The starting design is a 67-residue minibinder, with three helices and an N-terminal loop, set against a DinB-like domain-containing protein from Chloroflexota. Every structure and every verdict on binding that follows comes from computation, and none from experiment.

Target sequence: MNALDFIRASLTDEEQYFFESIHEITDQELMWQPFNEANNINWIVWHMSRVEDMWFNFFCNKQLELWETNSWYTHFNLPTRDNGFGHTTEQIKAFPKLDFSDLLKYRHEVRNSTLNYLISLQESDLTIVPREQRPEMAISDVFVRILNELFQHIGHINYIRGLFSSK

Starting binder sequence: MKKKRAPFNELDEDDLSVIAEAVLKKNPGASLDELLAEVDRIGRERGYTDDEVRRLRALVRRIFAAR

Predicted starting complex, target first:
Amino acid sequence: MNALDFIRASLTDEEQYFFESIHEITDQELMWQPFNEANNINWIVWHMSRVEDMWFNFFCNKQLELWETNSWYTHFNLPTRDNGFGHTTEQIKAFPKLDFSDLLKYRHEVRNSTLNYLISLQESDLTIVPREQRPEMAISDVFVRILNELFQHIGHINYIRGLFSSK
Amino acid sequence: MKKKRAPFNELDEDDLSVIAEAVLKKNPGASLDELLAEVDRIGRERGYTDDEVRRLRALVRRIFAAR
Repeated sequence: MNALDFIRASLTDEEQYFFESIHEITDQELMWQPFNEANNINWIVWHMSRVEDMWFNFFCNKQLELWETNSWYTHFNLPTRDNGFGHTTEQIKAFPKLDFSDLLKYRHEVRNSTLNYLISLQESDLTIVPREQRPEMAISDVFVRILNELFQHIGHINYIRGLFSSK
Repeated sequence: MKKKRAPFNELDEDDLSVIAEAVLKKNPGASLDELLAEVDRIGRERGYTDDEVRRLRALVRRIFAAR
């Protein structure tokens, strides 16, 4: 198994665990905060796709994010360049409930774009540094970062749902 | 009033170059005046700062002149 095959398998596995984590999720679950400063699942799912879009479409592939080019920011009435990094408790509380089926459509478009980008790579491309001012971030480093973040957030979703179900 | 995207800092030159190339690619055959008008429109719609718009206009001018 080469590195590209490993990355592809990891993204496939992530997608399976993600959809398991949101199986039969209700609006009450999506908006529930386990405590006052916590993220809710609605915000988490949005954040997951926003950071994938930014890292692969904008950072690596040097194209505008699908959030902008497919007008998702207009559709959701949200800012163009906000992906949730550094959100305060107040910003999280003010974050609107998104139509979840539309949010999953955005996720699907972003994931399709990521997979198409991966298909365009040769293994030797993984050492390319797309942005000179970020020499620590080769394409392989971006994949490691995003896979780690995506699985962590799946863990957060599972934990929030476990808490919701138990009381 | 100038707008900044949260939680990001101001767009750097590399970011602006990506945006400039996208503007030209999406508007093949456009005049320089048309491209600069598009930059101004995008800046308003996307909340770019005045400095970001000025730098983006300069990049578009430079890319256009090199054709």

In the binder's N-terminal loop, P7 rests on target F85 and F8 on target R81. On helix 1, binder D14 and D15 form salt bridges with target R131, with D14 also against target Q133 and D15 against target F58. Further along, binder V18 fits against target F58, K62 and Q63, while binder I19 and A22 meet target L64. On helix 2, binder E45 hydrogen-bonds to target Y73, and binder R46 reaches target T80 and pairs with target E68. Each candidate carries one or more binder mutations and is compared with the incumbent, the best design so far.

The first candidate, I42R, is predicted to boost binding. The isoleucine on helix 2 has no lasting contact with the target, whereas the arginine forms a salt bridge with target E68. A long, positive side chain suits a position that has an acid nearby but little to pack against. The binder also shifts, bringing its G47 backbone into a hydrogen bond with target R81 and its Y48 against the same residue, so the gain may reflect both the charge pair and the new seating. I42R becomes the incumbent.

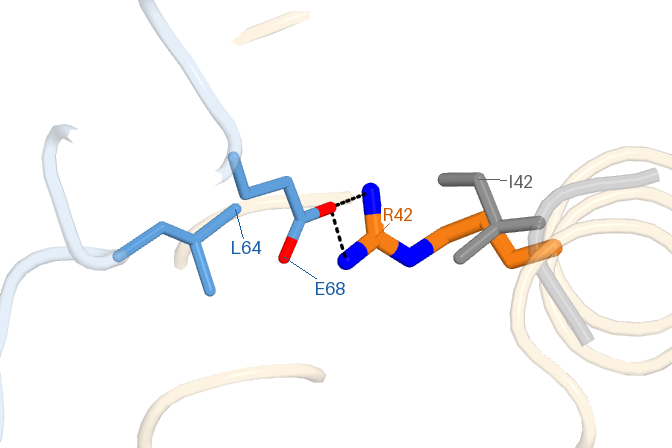
I42R beside target L64 and E68, with the old side chain in gray, the new one in orange and target residues in blue. Dashes in these pictures mark polar contacts in a single prediction; the text goes by what most predictions agree on, which may be fewer bonds.

With R5W + R46H, predicted binding is stronger. In the loop, binder R5 sits near target R134, positive against positive. Tryptophan removes that repulsion and spreads its ring over target W55, F59, R134 and M137, a largely greasy surface. On helix 2, histidine gives up the arginine's salt bridge to target E68, but still lies against target E68 and T80 and hydrogen-bonds to T80. The tryptophan offers the more obvious explanation, though the two effects cannot be separated here. Both mutations are carried forward.

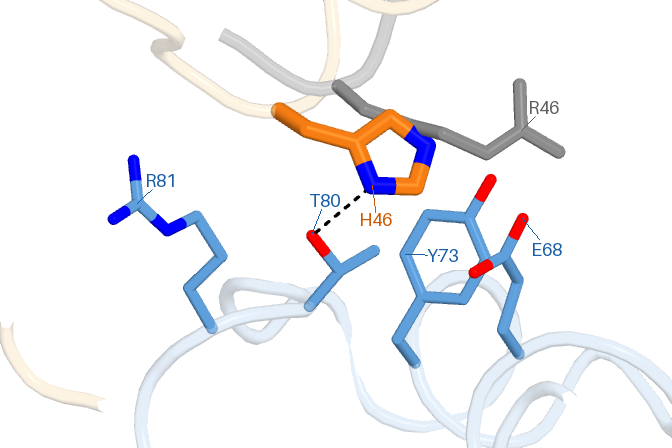
R46H with target E68, Y73, T80 and R81.

W5R + H46K is expected to reduce affinity sharply. Putting arginine back at binder position 5 surrenders the tryptophan's packing and supplies no stable contact in return. The lysine at 46 looks reasonable, with a salt bridge to target E68 and a hydrogen bond to target Y73, but the histidine's bond to target T80 goes, as does the bond from binder E45 to Y73. The new polar contacts apparently cannot cover the combined losses, and the incumbent stays.

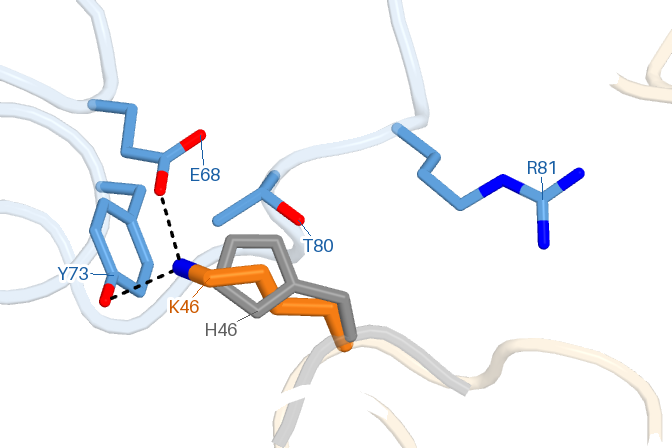
H46K among target E68, Y73, T80 and R81.

Predicted binding is far weaker for D15V + E52L. In the incumbent, binder D15 on helix 1 lies on target F58 and pairs with target R131, while binder E52 on helix 3 pairs with target R81. Neither hydrophobic replacement can form a salt bridge. The candidate has no reliable placement on the target, so its contacts cannot be read. The lost charge pairs are a plausible cause, with the share of each unknown.

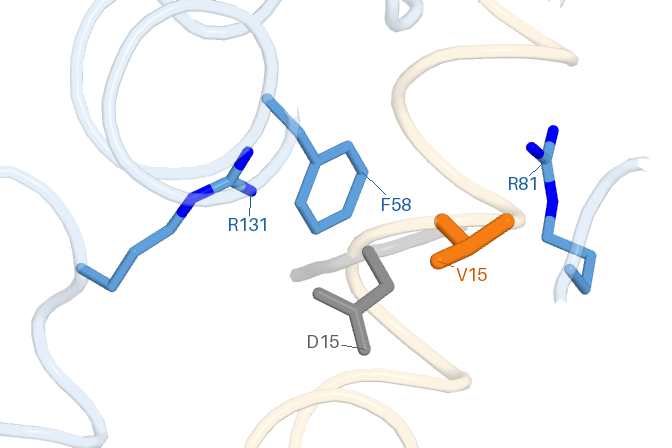
D15V with target F58, R81 and R131.

L11K is predicted to diminish binding. The leucine in the binder's loop leans on target R81, and the lysine finds no consistent partner. Arginine has a hydrocarbon stem and a flat end that a nonpolar neighbor can pack against, but its charge probably discourages a lysine from doing the same.

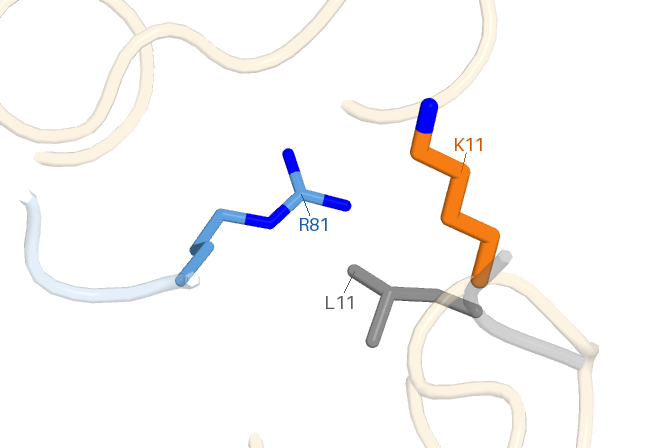
L11K next to target R81.

P7L leaves predicted binding essentially unchanged. In the incumbent, this loop proline touches target M54 and W55. Leucine keeps W55 and exchanges M54 for target R134. One nonpolar contact seems about as good as the other, and proline is retained.

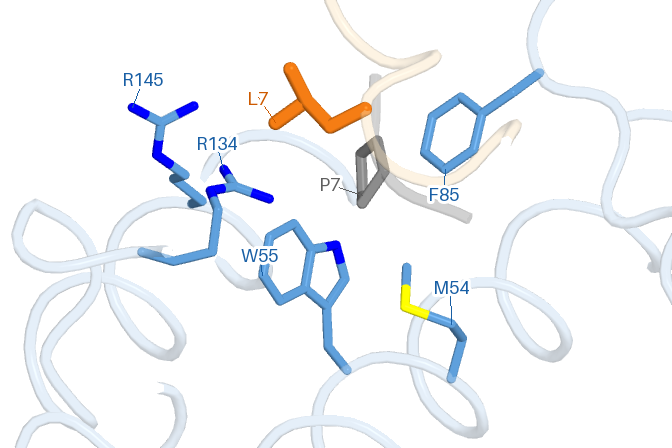
P7L with target M54, W55, F85, R134 and R145.

For P7G + E10A + E45K, predicted binding is weaker. Glycine at binder position 7 makes a backbone hydrogen bond to target R81 but has no side chain to cover target M54 and W55. Position 10 only grazes target R81 with either residue. On helix 2, K45 keeps both the packing and the hydrogen bond that E45 has with target Y73. Elsewhere, binder H46 gains a bond to target E68, while binder A6, I19 and Y48 lose their packing on target F85, F58 and R81, respectively. A floppier loop with less nonpolar contact could explain the decline, but the charge reversal at 45 may also contribute.

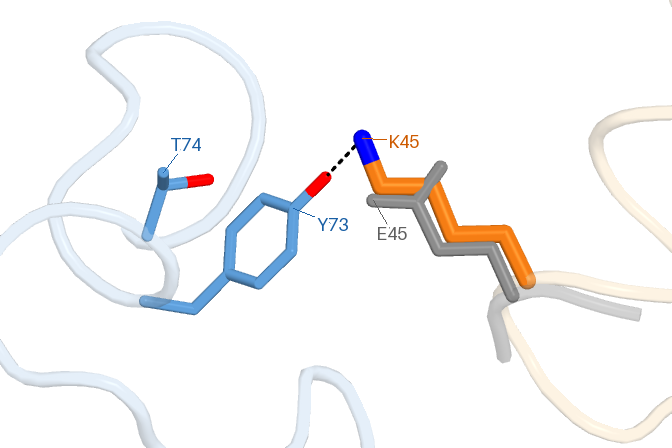
E45K beside target Y73 and T74.

The next candidate, V18T, is expected to reduce affinity. Threonine is nearly the shape of valine, with a hydroxyl in place of one methyl. At this helix 1 position it still touches target F58 and K62 and adds a hydrogen bond to target R131, but it loses target Q63. The likely lesson is that a spot beside an aromatic ring favors a fully nonpolar side chain. A hydroxyl must shed water to enter an interface, and a new hydrogen bond does not always repay that cost.

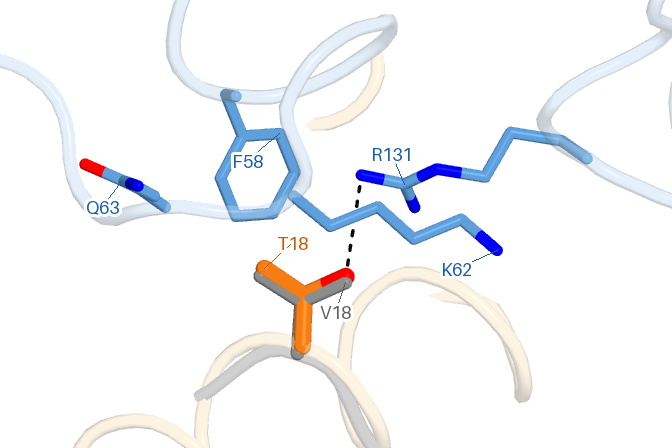
V18T with target F58, K62, Q63 and R131.

H46N is predicted to diminish binding. Asparagine preserves the histidine's hydrogen bond and packing with target T80, but no longer lies against target E68. Since this is the only mutation, it suggests that the bond to T80 is not the whole job of binder position 46. The larger ring also spans the gap to E68.

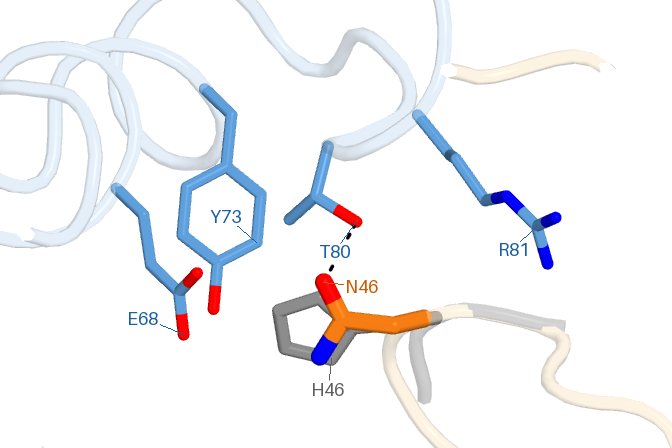
H46N with target E68, Y73, T80 and R81.

N9M + L11I + I19Q is expected to reduce affinity greatly. In the incumbent, the backbone of binder N9 hydrogen-bonds to target R81, binder L11 rests on that same arginine, and binder I19 on helix 1 meets target F58. The candidate settles into no dependable binding position. Glutamine puts a polar group by an aromatic ring, and isoleucine, branched close to the backbone, may reshape the loop. Methionine could in principle keep a backbone bond. Which mutation does the damage remains open.

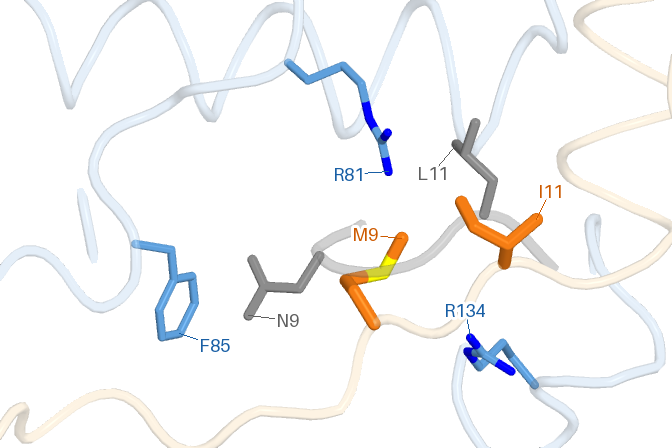
N9M and L11I, with the variant laid onto the earlier design's pose, near target R81, F85 and R134.

E10A alone makes no appreciable difference to predicted binding. Glutamate and alanine both merely brush target R81, and although binder I19 slips off target F58, this carries no evident cost. An acid near an arginine is therefore not necessarily a useful salt bridge. The result also suggests that the earlier decline with P7G + E10A + E45K comes mainly from the other two mutations. The incumbent keeps E10.

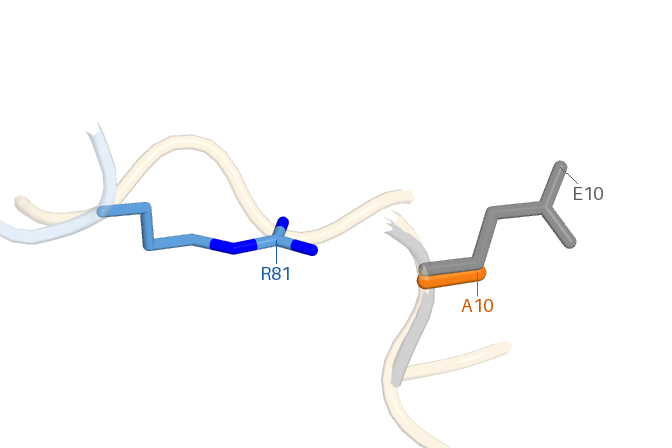
E10A near target R81.

With L11K + A22G + E52Y, predicted binding is much weaker. The original binder residues all have partners: L11 packs against target R81, E52 forms a salt bridge with it, and A22 on helix 1 touches target L64. No trustworthy complex emerges for the candidate. L11K is already unfavorable alone, and the larger drop here may reflect the missing acid at 52, or a glycine that removes a methyl contact and tends to loosen helices.

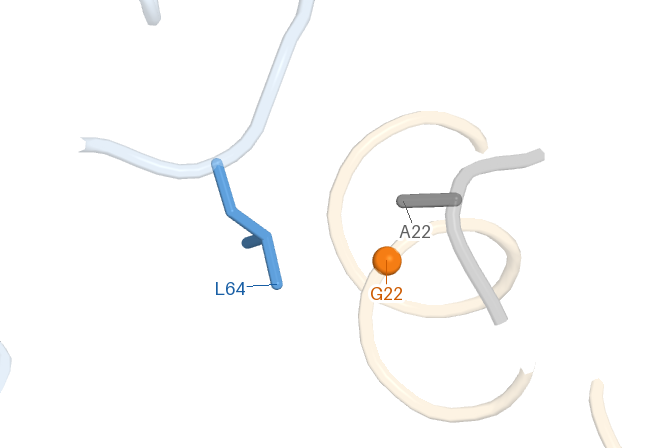
A22G beside target L64.

A22R + H46K is predicted to diminish binding severely. A long, charged arginine replaces the small binder alanine facing target L64, and a flexible lysine replaces the ring that lies on target E68 and T80. Again the binder's placement is too uncertain to inspect. Crowding at position 22 is a reasonable guess. H46K appears in both this and an earlier poor candidate, but always with another mutation, so its own cost is unknown.

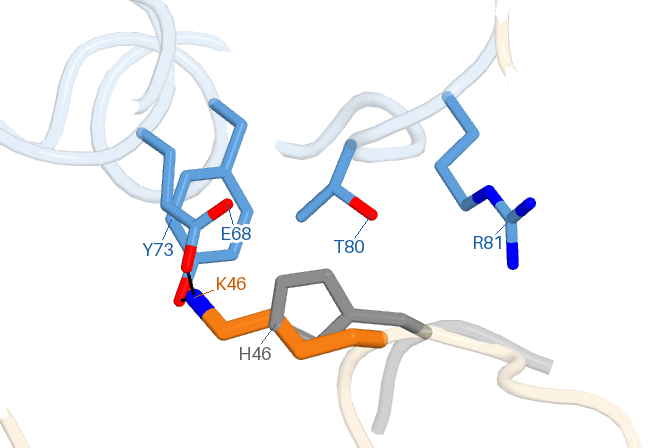
H46K shown with target E68, Y73, T80 and R81.

Predicted binding is weaker with E45Y. The tyrosine on helix 2 still packs against target Y73, but the glutamate's hydrogen bond to it disappears. In the loop, binder W5 gains contact with target M54 as binder F8 loses it. Bringing two aromatic rings together is no automatic improvement, and here it seems a poor trade for a well-placed polar bond.

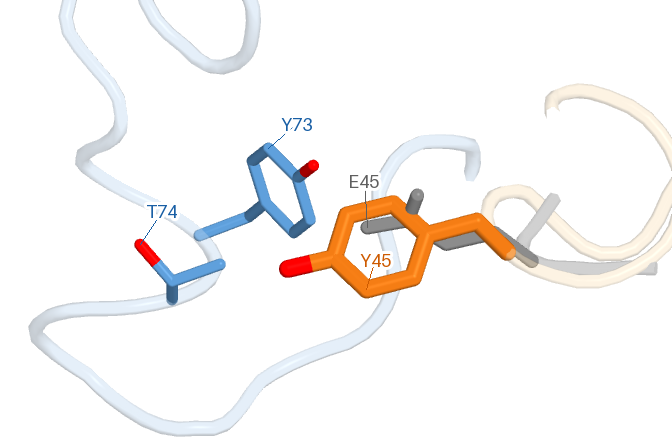
E45Y with target Y73 and T74.

D15L + V18F is expected to reduce affinity substantially. Both mutations lie on the face of helix 1 that covers target F58, and the candidate yields no credible bound arrangement. Leucine cannot reproduce the salt bridge from binder D15 to target R131, and phenylalanine may be too bulky for the space among target F58, K62 and Q63. Both hydrophobic replacements of D15 accompany large predicted losses, which points toward a need for the acid, although neither is tested alone.

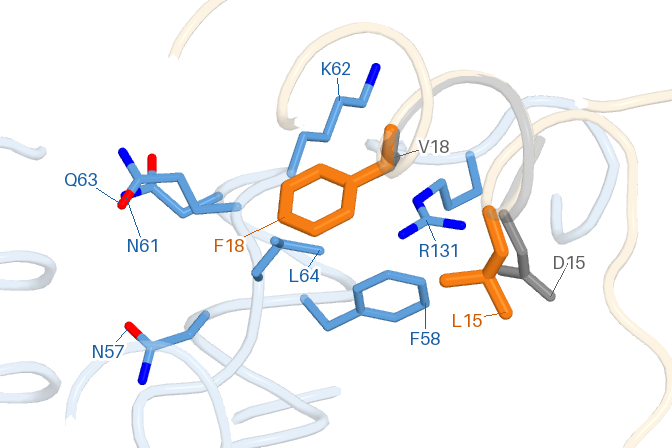
D15L and V18F, with the variant laid onto the earlier design's pose, among target N57, F58, N61, K62, Q63, L64 and R131.

K4P + A6S + F8Y is predicted to boost binding greatly. All three mutations are in the binder's N-terminal loop. P4 just skims target R134, where K4 has no persistent contact, and S6 gives up the alanine's contact with target F85. The conspicuous change is at position 8. Phenylalanine lies on target M54, F58 and F59, whereas tyrosine keeps M54, packs along target R81, D82 and N83, and hydrogen-bonds to target R50 and E65. Its backbone also bonds to target R81. A tyrosine hydroxyl can both donate and accept hydrogen bonds, which suits a site offering an acid and an arginine.

The rest of the loop adjusts. Binder W5 extends onto target M54 and F58, and the backbone of binder K3 bonds to target R134. Binder L11 leaves target R81, and binder D12 loses a salt bridge to target R134. The tyrosine is an attractive explanation, but proline may help by stiffening the loop, and the credit belongs to the set. All three mutations enter the incumbent.

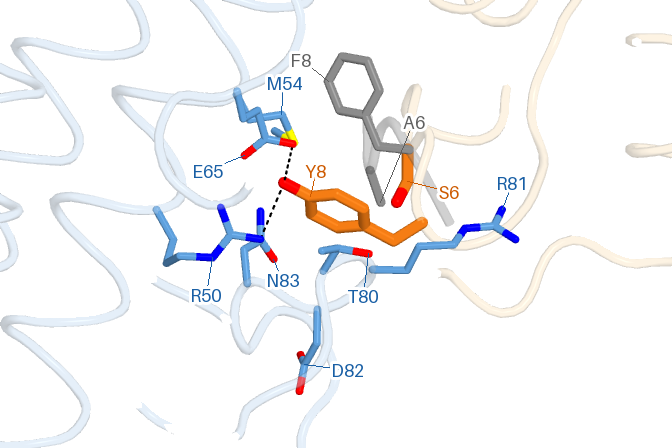
F8Y and A6S with target R50, M54, E65, T80, R81, D82 and N83.

Predicted binding holds about level with E13D. Shortening this acid on helix 1 leaves it much as it was, in only marginal contact with target Q133. The position appears peripheral, and the mutation is not kept.

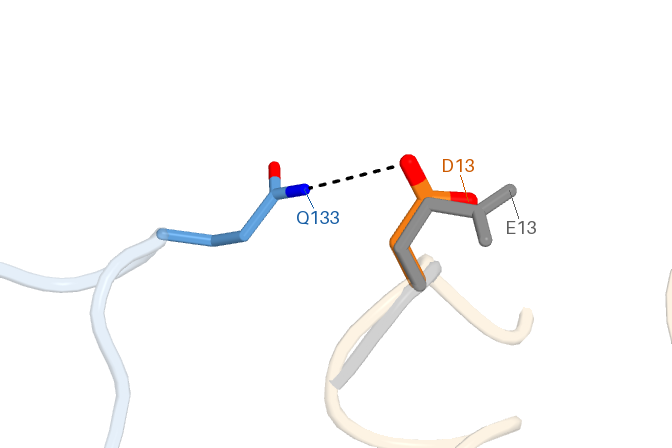
E13D near target Q133.

Y8R is expected to reduce affinity drastically. The arginine makes only a glancing contact with target Q91, abandoning the tyrosine's packing and its hydrogen bonds to target R50, E65 and R81. The bonds from binder K3 to target R134 and from binder D14 to the backbone of target Q133 also go. A positive side chain is probably unwelcome near target R50 and R81, despite the neighboring acids. This single mutation shows how much the incumbent's predicted binding depends on position 8, though it does not separate the value of the ring from that of the hydroxyl.

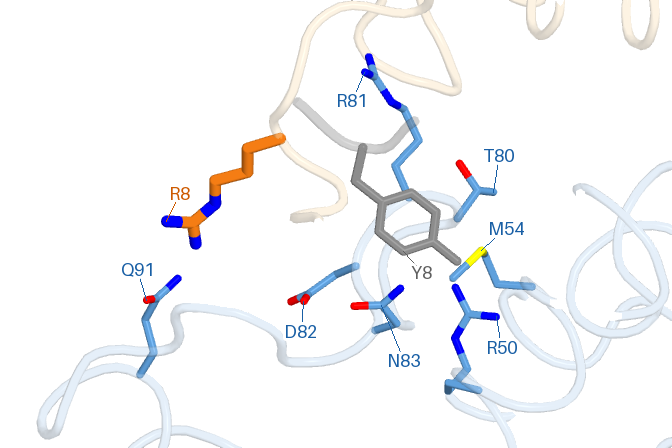
Y8R with target R50, M54, T80, R81, D82, N83 and Q91.

The best design overall carries K4P + R5W + A6S + F8Y + I42R + R46H. Its predicted binding is far stronger than that of the starting design, and its interface is modelled with confidence.

Final binder sequence: MKKPWSPYNELDEDDLSVIAEAVLKKNPGASLDELLAEVDRRGREHGYTDDEVRRLRALVRRIFAAR

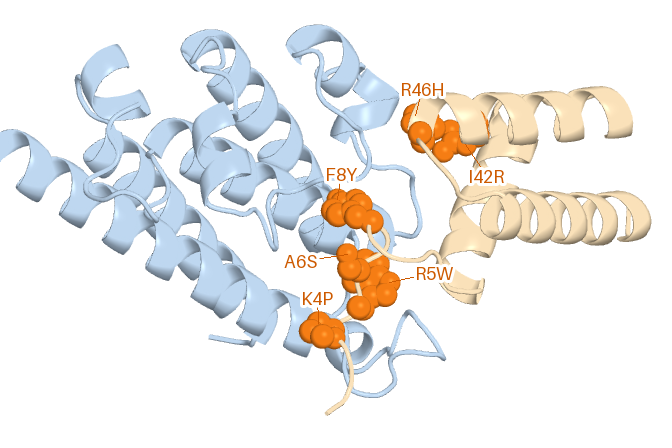
The whole final complex, with the target in pale blue, the binder in pale orange and the side chains that differ from the start as orange spheres.

Against this target, the predictions favor an N-terminal loop anchored by aromatic residues. Tryptophan at binder position 5 covers target M54, W55, F58, F59 and R134, with a nonpolar neighbor at 7. Tyrosine at 8 combines packing with hydrogen bonds to target R50 and E65. On helix 1, they favor acids at 14 and 15 toward target R131, a compact nonpolar residue at 18 against target F58, and alanine at 22 against target L64. On helix 2, they favor arginine at 42 for target E68, a hydrogen-bonding glutamate at 45 for target Y73, and histidine at 46 spanning target E68 and T80. Target R81 is a hub, met by the binder's backbone, Y8, Y48 and the acid E52. The preferences at 5, 15, 22 and 52 rest on combined mutations, and that at 14 on contacts alone, so these are less certain.

The predictions argue against positive charge at binder positions 5, 8 and 11, which lie near target arginines, and against trading salt-bridging acids for hydrophobic bulk. They also disfavor a hydroxyl at 18, tyrosine at 45 and the smaller asparagine at 46. Positions 10 and 13 hardly engage the target, and the mutations tried there alone leave predicted binding about where it was.